Researcher: The target is a DNA-binding PadR family transcriptional regulator from Catenuloplanes, possibly just one domain of it.

Target sequence: MNPIRVTPVVADVLAVFLRDPAAERYGLDLIRGSGHAGGTVYPILFRLRAGGWAEARWEDAGDRPARRRYRLTGDGIRTAVGGVA

Starting nanobody, numbered sequentially along the chain: QVQLQESGGGTVQPGGSLKLSCSAAPERTFRINAMGWFRQAPGQEREFVAGINLFNGNTYYADSVKGRFTISRDNAMNAVYLQMNSVKAEDTAVYYCAAQAVGIRIRDEEFYKYWGQGTQVTVSS

Modelled complex:
């Protein structure tokens, strides 16, 4: 799988994670923090996960759809701060 | 939001030296992982001059300034400097300090979200 291309919009989403990389985020947190709509942010999250730069955990599995909590992987953090090529 | 403050611009003779300074004051928990200098001469597109990744300290230079300009940072704060040595007439421009939250694409203007007002550097006899 090809690495995700980091555009300025992707960088905006990464910036939200970098405020506190240990914190897990809901998609709505990333929408609010990046300034981009869900139609932009969710495809980015999908590509970050597909590339191994982000991971998600399911919160609940009750009667309503579970929400995913997202965080950057170690590779994702290193790439976002420019630590690896 | 990040506020950037440039200083140090002015007039310098060819072959001379000048040092530009830029400080960044983040308003919230917003982190800055790279800072850079760009310049724009009249009638020209703004161009990258020098940049630094604040996480790892790596520096980047446009080919036109390599060996003459040095970017450095203040260890105690979000501040960077551009030491301009052996200046030439073609270095005349407005110099802009810029910052970005990520530490990648250091040369790419589009990744810099925070910009100063610019400081004039004029190289003249």
């Amino acid at each position: 799988m090809n690495p995700i291309r980091v555009t300025p919009v992707v960088a905006d989403v990464l910036a939200v994670f970098l405020r506190d990389p240990a914190a897990e985020r809901y998609g709505l947190d990333l929408i609010r923090g990046s300034g981009h709509a869900g139609g932009t942010v969710y495809p980015i999250l999908f590509r970050l996960r597909a590339g191994g730069w982000a991971e998600a955990r399911w919160e609940d599995a009750g009667d309503r759809p579970a929400r995913r909590r997202y965080r950057l992987t170690g590779d994702g953090i290193r790439t976002a701060v420019g630590g690896v090529a | 939001q990040v506020q950037l403050q440039e200083s140090g611009g002015g007039t310098v003779q060819p072959g001379g030296s000048l040092k530009l300074s830029c400080s960044a004051a983040p308003e919230r928990t917003f982190r800055i992982n790279a800072m850079g200098w760009f310049r724009q001469a009249p009638g020209q597109e703004r161009e990258f001059v020098a940049g630094i990744n604040l996480f790892n300290g790596n520096t980047y230079y446009a080919d036109s300034v390599k060996g003459r300009f040095t970017i450095s940072r203040d260890n105690a704060m979000n501040a960077v400097y551009l030491q301009m040595n052996s200046v030439k007439a073609e270095d005349t421009a407005v110099y802009y300090c810029a910052a970005q939250a990520v530490g990648i694409r250091i040369r790419d203007e589009e990744f810099y979200k925070y910009w100063g007002q610019g400081t004039q550097v004029t190289v003249s006899s």

Modeller: All structures and binding effects here are computed predictions, and none is a measurement.

Researcher: The first trial puts serine in place of the binder's Arg105, a CDR3 residue that only grazes the target's Arg5 and Val6. What happens?

Modeller: The calculation has no real preference, so the starting design stays. Ser105 makes no lasting contact, which suggests that the arginine contributes little.

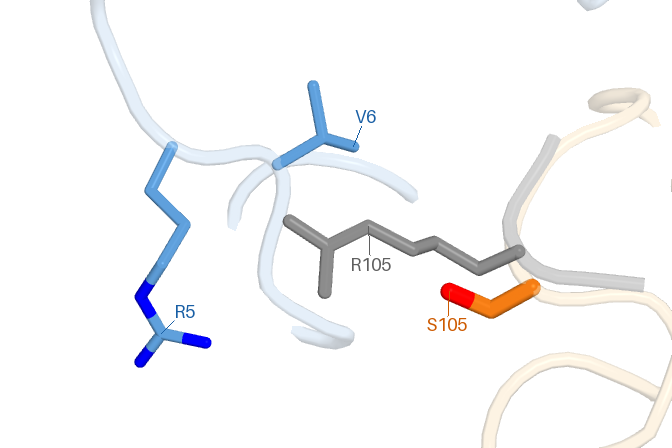
Serine in place of Arg105 near the target's Arg5 and Val6, with the old side chain gray, the new one orange and target residues blue. Here and below, any dashes link polar atoms that lie close in one sampled model; the text follows the consensus of the predictions, so the two can differ.

Researcher: What about glycine in place of Ala101, which rests against the target's helical Ala15 from CDR3?

Modeller: That is disfavored by the calculation, and no reliable binding pose emerges. Losing the methyl group probably removes a snug contact and loosens the loop.

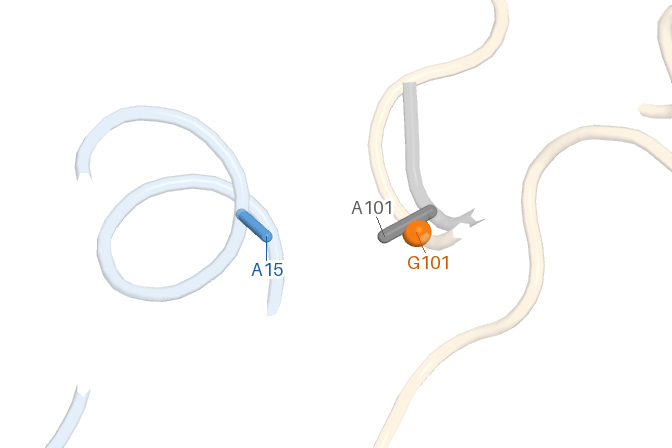
Glycine in place of Ala101, with the target's Ala15.

Researcher: In CDR1, Asn33 lies against the target's Val81. How does lysine fare there?

Modeller: The calculation strongly disfavors it and cannot place the binder with confidence. A charge may be hard to accommodate beside the target's nonpolar Val81 and Leu18.

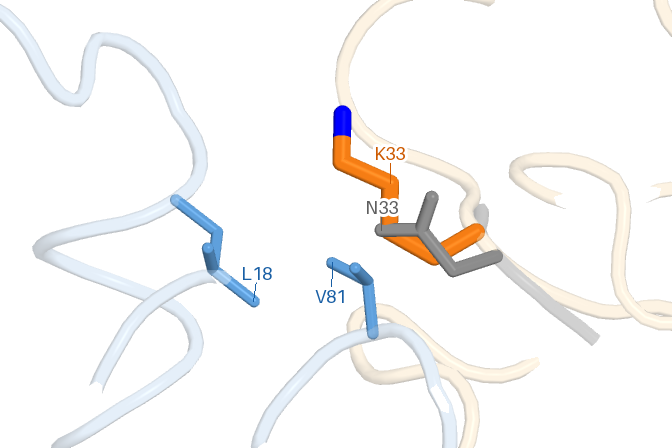
Lysine in place of Asn33, with the target's Leu18 and Val81.

Researcher: And tyrosine in place of Val102, the CDR3 residue touching the target's Ala11?

Modeller: It is heavily disfavored, leaving the pose uncertain. The likely problem is size, with too little room against the target's helix for an aromatic ring.

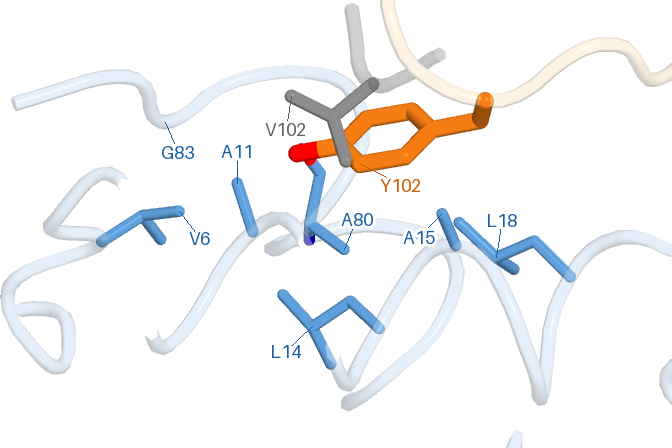
Tyrosine in place of Val102, among target residues including Ala11, Leu14, Ala15 and Leu18.

Researcher: Asn53 in CDR2 hydrogen-bonds to the backbone of the target's Val81. What does alanine do in its place?

Modeller: The calculation disfavors the change and finds no dependable pose. Alanine's side chain cannot form that bond, which may help anchor CDR2.

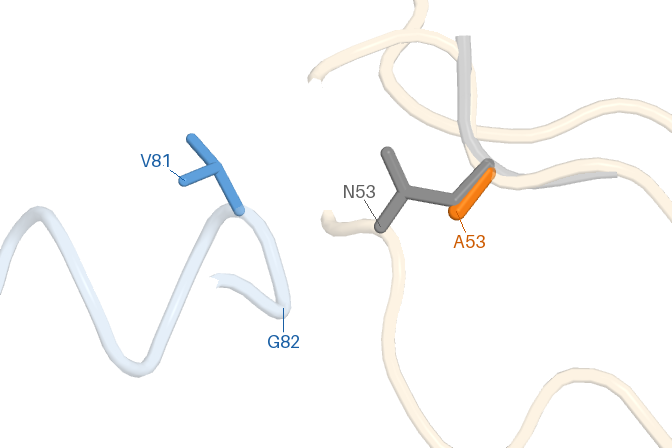
Alanine in place of Asn53, laid onto the earlier pose, with the target's Val81 and Gly82.

Researcher: Suppose aspartate goes in place of Asn33, beside the target's Val81.

Modeller: This is strongly disfavored, with no trustworthy placement of the binder. Aspartate is nearly the same shape as asparagine, so together with lysine it suggests that this spot resists either charge.

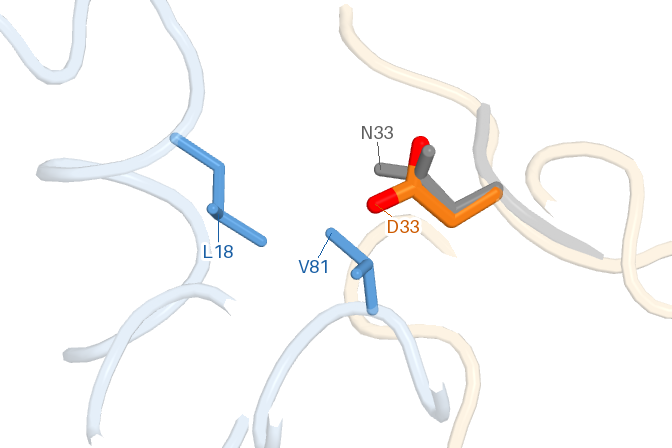
Aspartate in place of Asn33, laid onto the earlier pose, with the target's Leu18 and Val81.

Researcher: Gly103 in CDR3 forms a backbone-to-backbone hydrogen bond with the target's Ala80. How is glutamine received there?

Modeller: It is disfavored by a wide margin, and the pose becomes uncertain. Glycine probably allows the close approach or backbone shape that the bond needs, and a side chain would interfere.

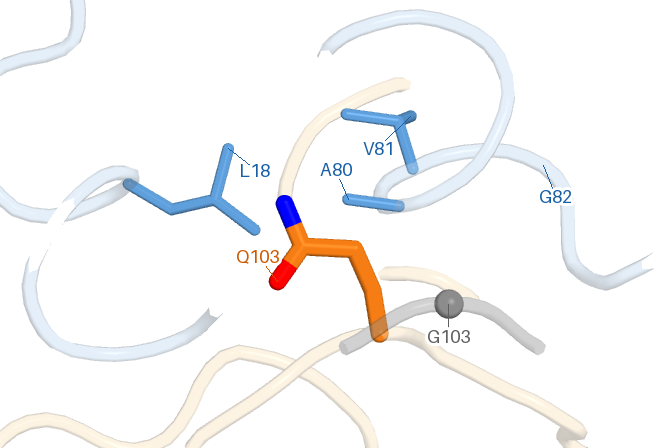
Glutamine in place of Gly103, with the target's Leu18, Ala80, Val81 and Gly82.

Researcher: What of valine in place of Phe30, which leans on the target's Arg19 from CDR1?

Modeller: The calculation is indifferent, and we still have the starting design. Val30 has no persistent contact with the target, so the ring's contact with Arg19 appears dispensable.

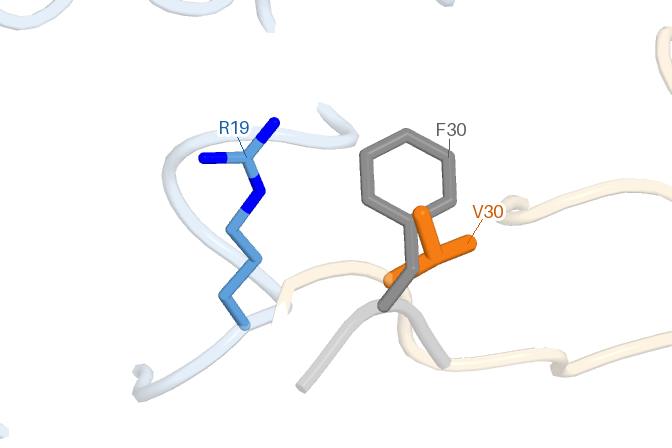
Valine in place of Phe30, with the target's Arg19.

Researcher: How about valine in place of Asn53, the hydrogen-bond partner of the target's Val81 backbone?

Modeller: Valine is disfavored, and the binder finds no convincing pose. It offers more nonpolar surface than alanine, but that seems not to compensate for the missing amide.

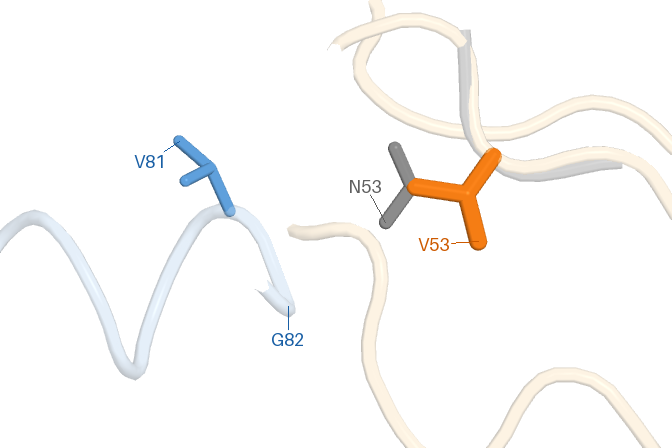
Valine in place of Asn53, laid onto the earlier pose, with the target's Val81 and Gly82.

Researcher: Lys113 in CDR3 forms a salt bridge with the target's Asp12. What happens with arginine in its place?

Modeller: The calculation favors it, and this becomes the best design so far. Arg113 keeps the same salt bridge, so the contacts alone don't explain the gain. Its flat guanidinium group may pair with the carboxylate in a better geometry.

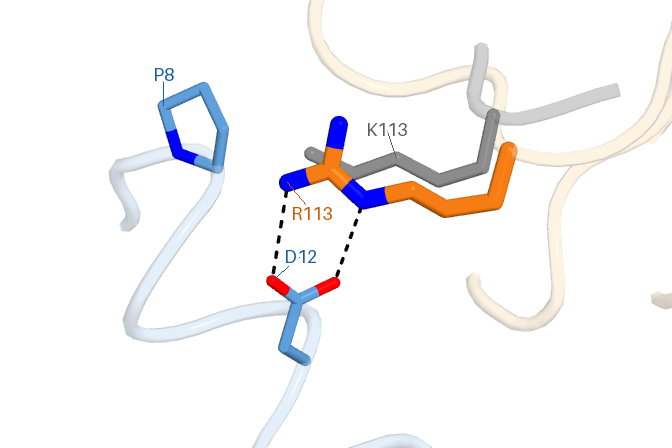
Arginine in place of Lys113, with the target's Pro8 and Asp12.

Researcher: With Arg113 carried forward, the next change is leucine in place of Phe111. That CDR3 ring covers the target's Val6, Thr7, Pro8 and Ala11.

Modeller: Against the best design so far, it is strongly disfavored. Leu111 holds on to Pro8 alone, although the binder's Val102 gains a contact with the target's Leu14. Being hydrophobic is apparently not enough, and spanning this patch seems to take a broad ring.

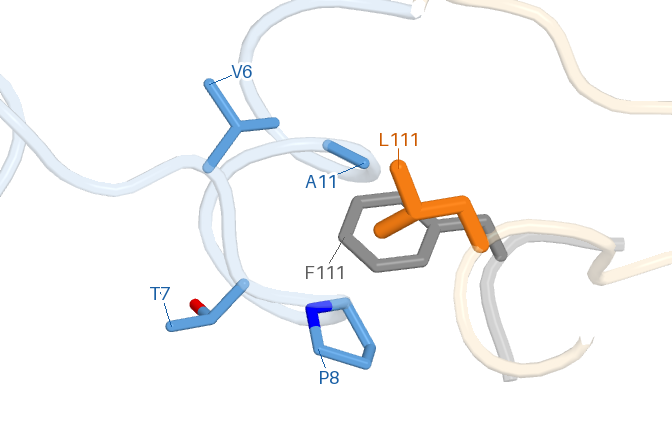
Leucine in place of Phe111, with the target's Val6, Thr7, Pro8 and Ala11.

Researcher: And tyrosine in place of Asn33, where it meets the target's Val81?

Modeller: This change is favored, and joins Arg113 in the best design so far. Tyr33 lies against the target's Leu18 and Val81 and hydrogen-bonds to the Leu18 backbone, while the binder's Val102 picks up the target's Ala15. Unlike lysine or aspartate, tyrosine offers an uncharged ring with a hydroxyl at its tip, which plausibly suits both the nonpolar side chains and the backbone.

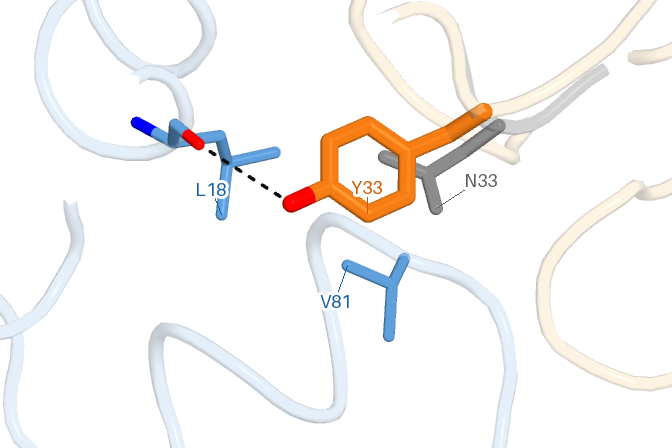
Tyrosine in place of Asn33, with the target's Leu18 and Val81.

Researcher: On that design, what does phenylalanine do in place of Asn53, with its bond to the target's Val81 backbone?

Modeller: The calculation disfavors it. Phe53 touches the target's Leu18 and Val81, but the binder sits in a different pose. Alanine, valine and phenylalanine all lack a polar group, so the hydrogen bond probably matters more here than nonpolar bulk.

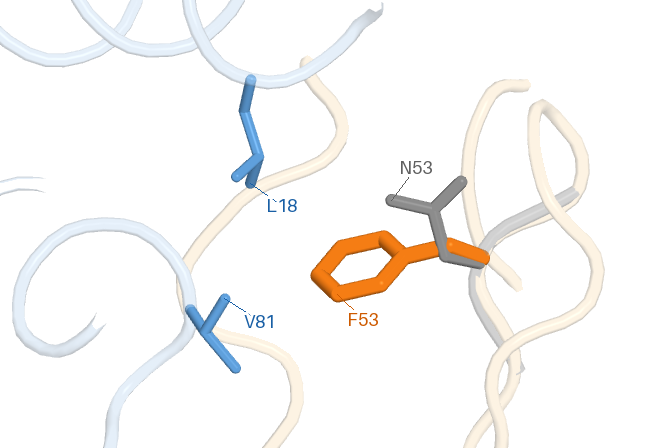
Phenylalanine in place of Asn53, with the old binder laid onto the new pose and the target's Leu18 and Val81.

Researcher: Glu110 in CDR3 just brushes the target's Pro8. What about methionine in its place?

Modeller: It is neither favored nor disfavored, and is not kept. Met110 settles against Pro8, but the binder's Arg31 loses a hydrogen bond to the backbone of the target's Arg19. The two effects may offset each other, or both may be minor.

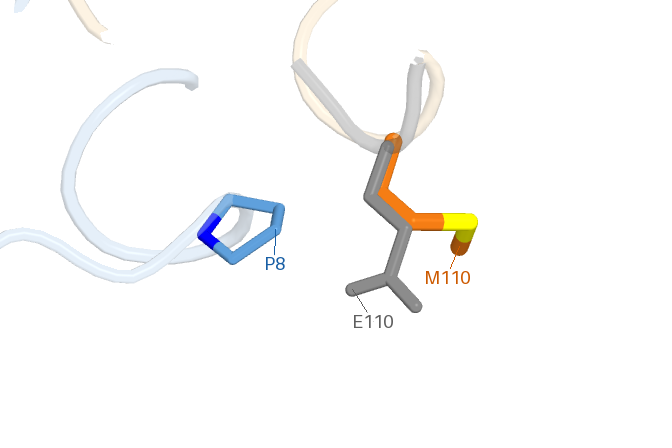
Methionine in place of Glu110, with the target's Pro8.

Researcher: How does methionine fare in place of Ile104, which sits against the target's Val6 and Ala80 from CDR3?

Modeller: Favored by the calculation, it gives a new best design so far. Met104 retains both contacts and also reaches the target's Thr79, though the binder's Arg31 again loses its bond to the target's Arg19. A longer, more flexible nonpolar chain probably fits this site more fully than branched isoleucine.

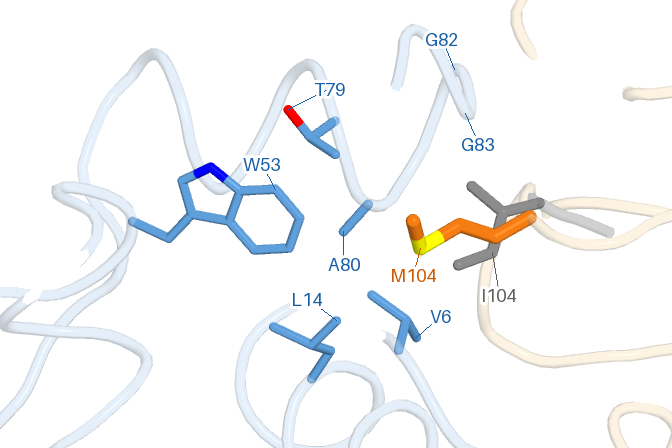
Methionine in place of Ile104, among target residues including Val6, Thr79 and Ala80.

Researcher: With Met104 retained, consider arginine in place of Phe55, the CDR2 ring resting on the target's Val81.

Modeller: The calculation disfavors that sharply, and no credible pose is left. As at the binder's position 33, a charged side chain seems a poor partner for this nonpolar surface.

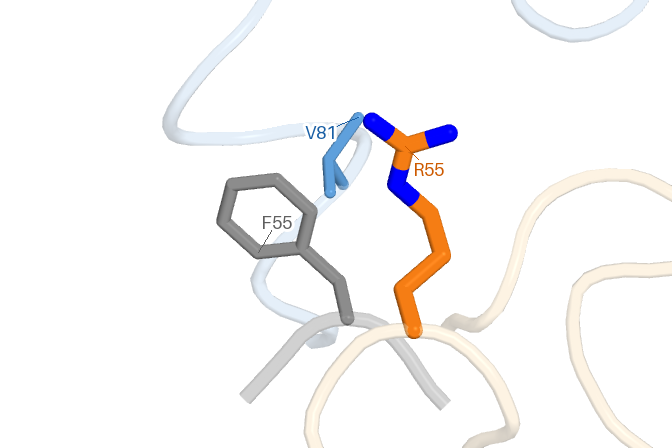
Arginine in place of Phe55, with the target's Val81.

Researcher: Val102 now touches the target's Ala11, Leu14, Ala15 and Leu18. What happens with threonine in its place?

Modeller: The two come out about level, so valine stays. Thr102 loses Leu14 but keeps the other contacts. Threonine has nearly valine's shape, and given the tyrosine result, compactness seems to matter more than being wholly nonpolar.

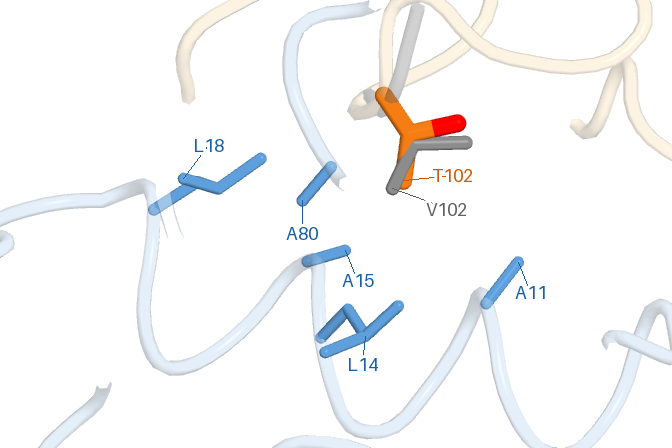
Threonine in place of Val102, with the target's Ala11, Leu14, Ala15, Leu18 and Ala80.

Researcher: What about aspartate in place of Thr29, a CDR1 residue in only glancing contact with the target's Arg19?

Modeller: The calculation leans neither way, and the change is left out. Asp29 also only skims Arg19, and the binder's Ala101 loses its contact with the target's Ala15. The opposite charges are probably too far apart to pair usefully.

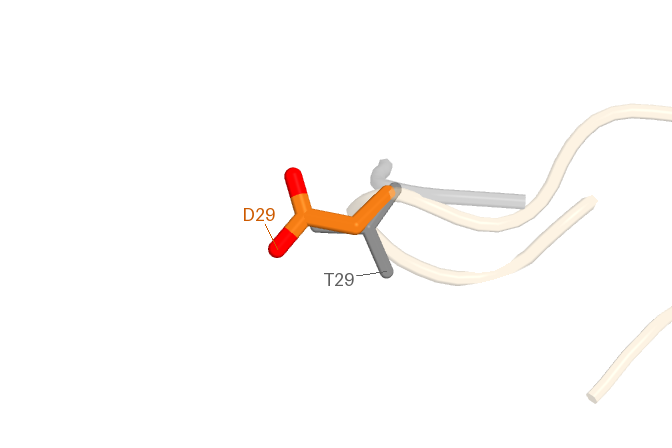
Aspartate in place of Thr29, with no target residue close enough to be drawn.

Researcher: And tyrosine in place of Phe55, against the target's Val81?

Modeller: It makes no appreciable difference to the calculation, so phenylalanine remains. Tyr55 keeps the Val81 contact. Set beside arginine, this suggests that the uncharged ring does the work and a hydroxyl is merely tolerated.

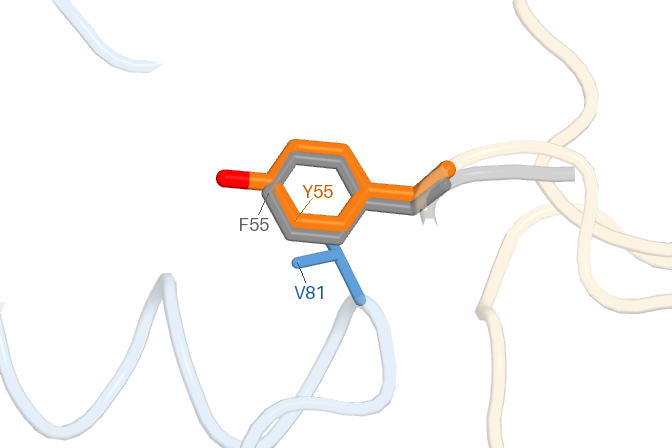
Tyrosine in place of Phe55, with the target's Val81.

Researcher: Which design is best overall?

Modeller: The one with tyrosine in place of Asn33, methionine in place of Ile104 and arginine in place of Lys113. The calculation strongly favors it over the start, and its interface is predicted with confidence.

Final sequence: QVQLQESGGGTVQPGGSLKLSCSAAPERTFRIYAMGWFRQAPGQEREFVAGINLFNGNTYYADSVKGRFTISRDNAMNAVYLQMNSVKAEDTAVYYCAAQAVGMRIRDEEFYRYWGQGTQVTVSS

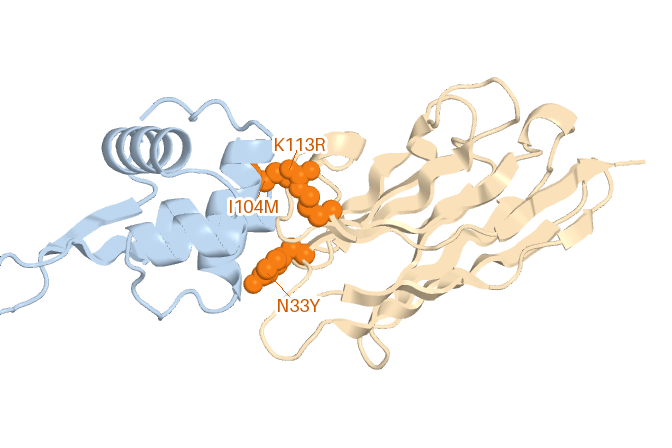
The whole final complex, with the target pale blue, the binder pale orange and the side chains that differ from the start as orange spheres.

Researcher: So what does this target want from a binder?

Modeller: The predictions favor close coverage of a largely nonpolar surface, held by a few polar anchors. In CDR3, that means a broad ring at 111 over the target's Val6, Thr7, Pro8 and Ala11, and methionine at 104 reaching Val6, Thr79 and Ala80. Compact residues suit the target's helix around Ala11 and Ala15: alanine at 101, and valine or threonine at 102. Around the target's Leu18 and Val81, the preference is for tyrosine at 33 and phenylalanine or tyrosine at 55.

The favored anchors are the binder's Tyr33, Asn53 and Gly103, bonding to the target's backbone at Leu18, Val81 and Ala80 respectively, and Arg113 pairing with the target's Asp12. The binder's positions 29, 30, 105 and 110 look permissive, though each has only one substitution to judge by.

The predictions argue against charge at 33, arginine at 55, a nonpolar side chain at 53, bulk at 102 or 103, and trimming the side chains at 101 or 111.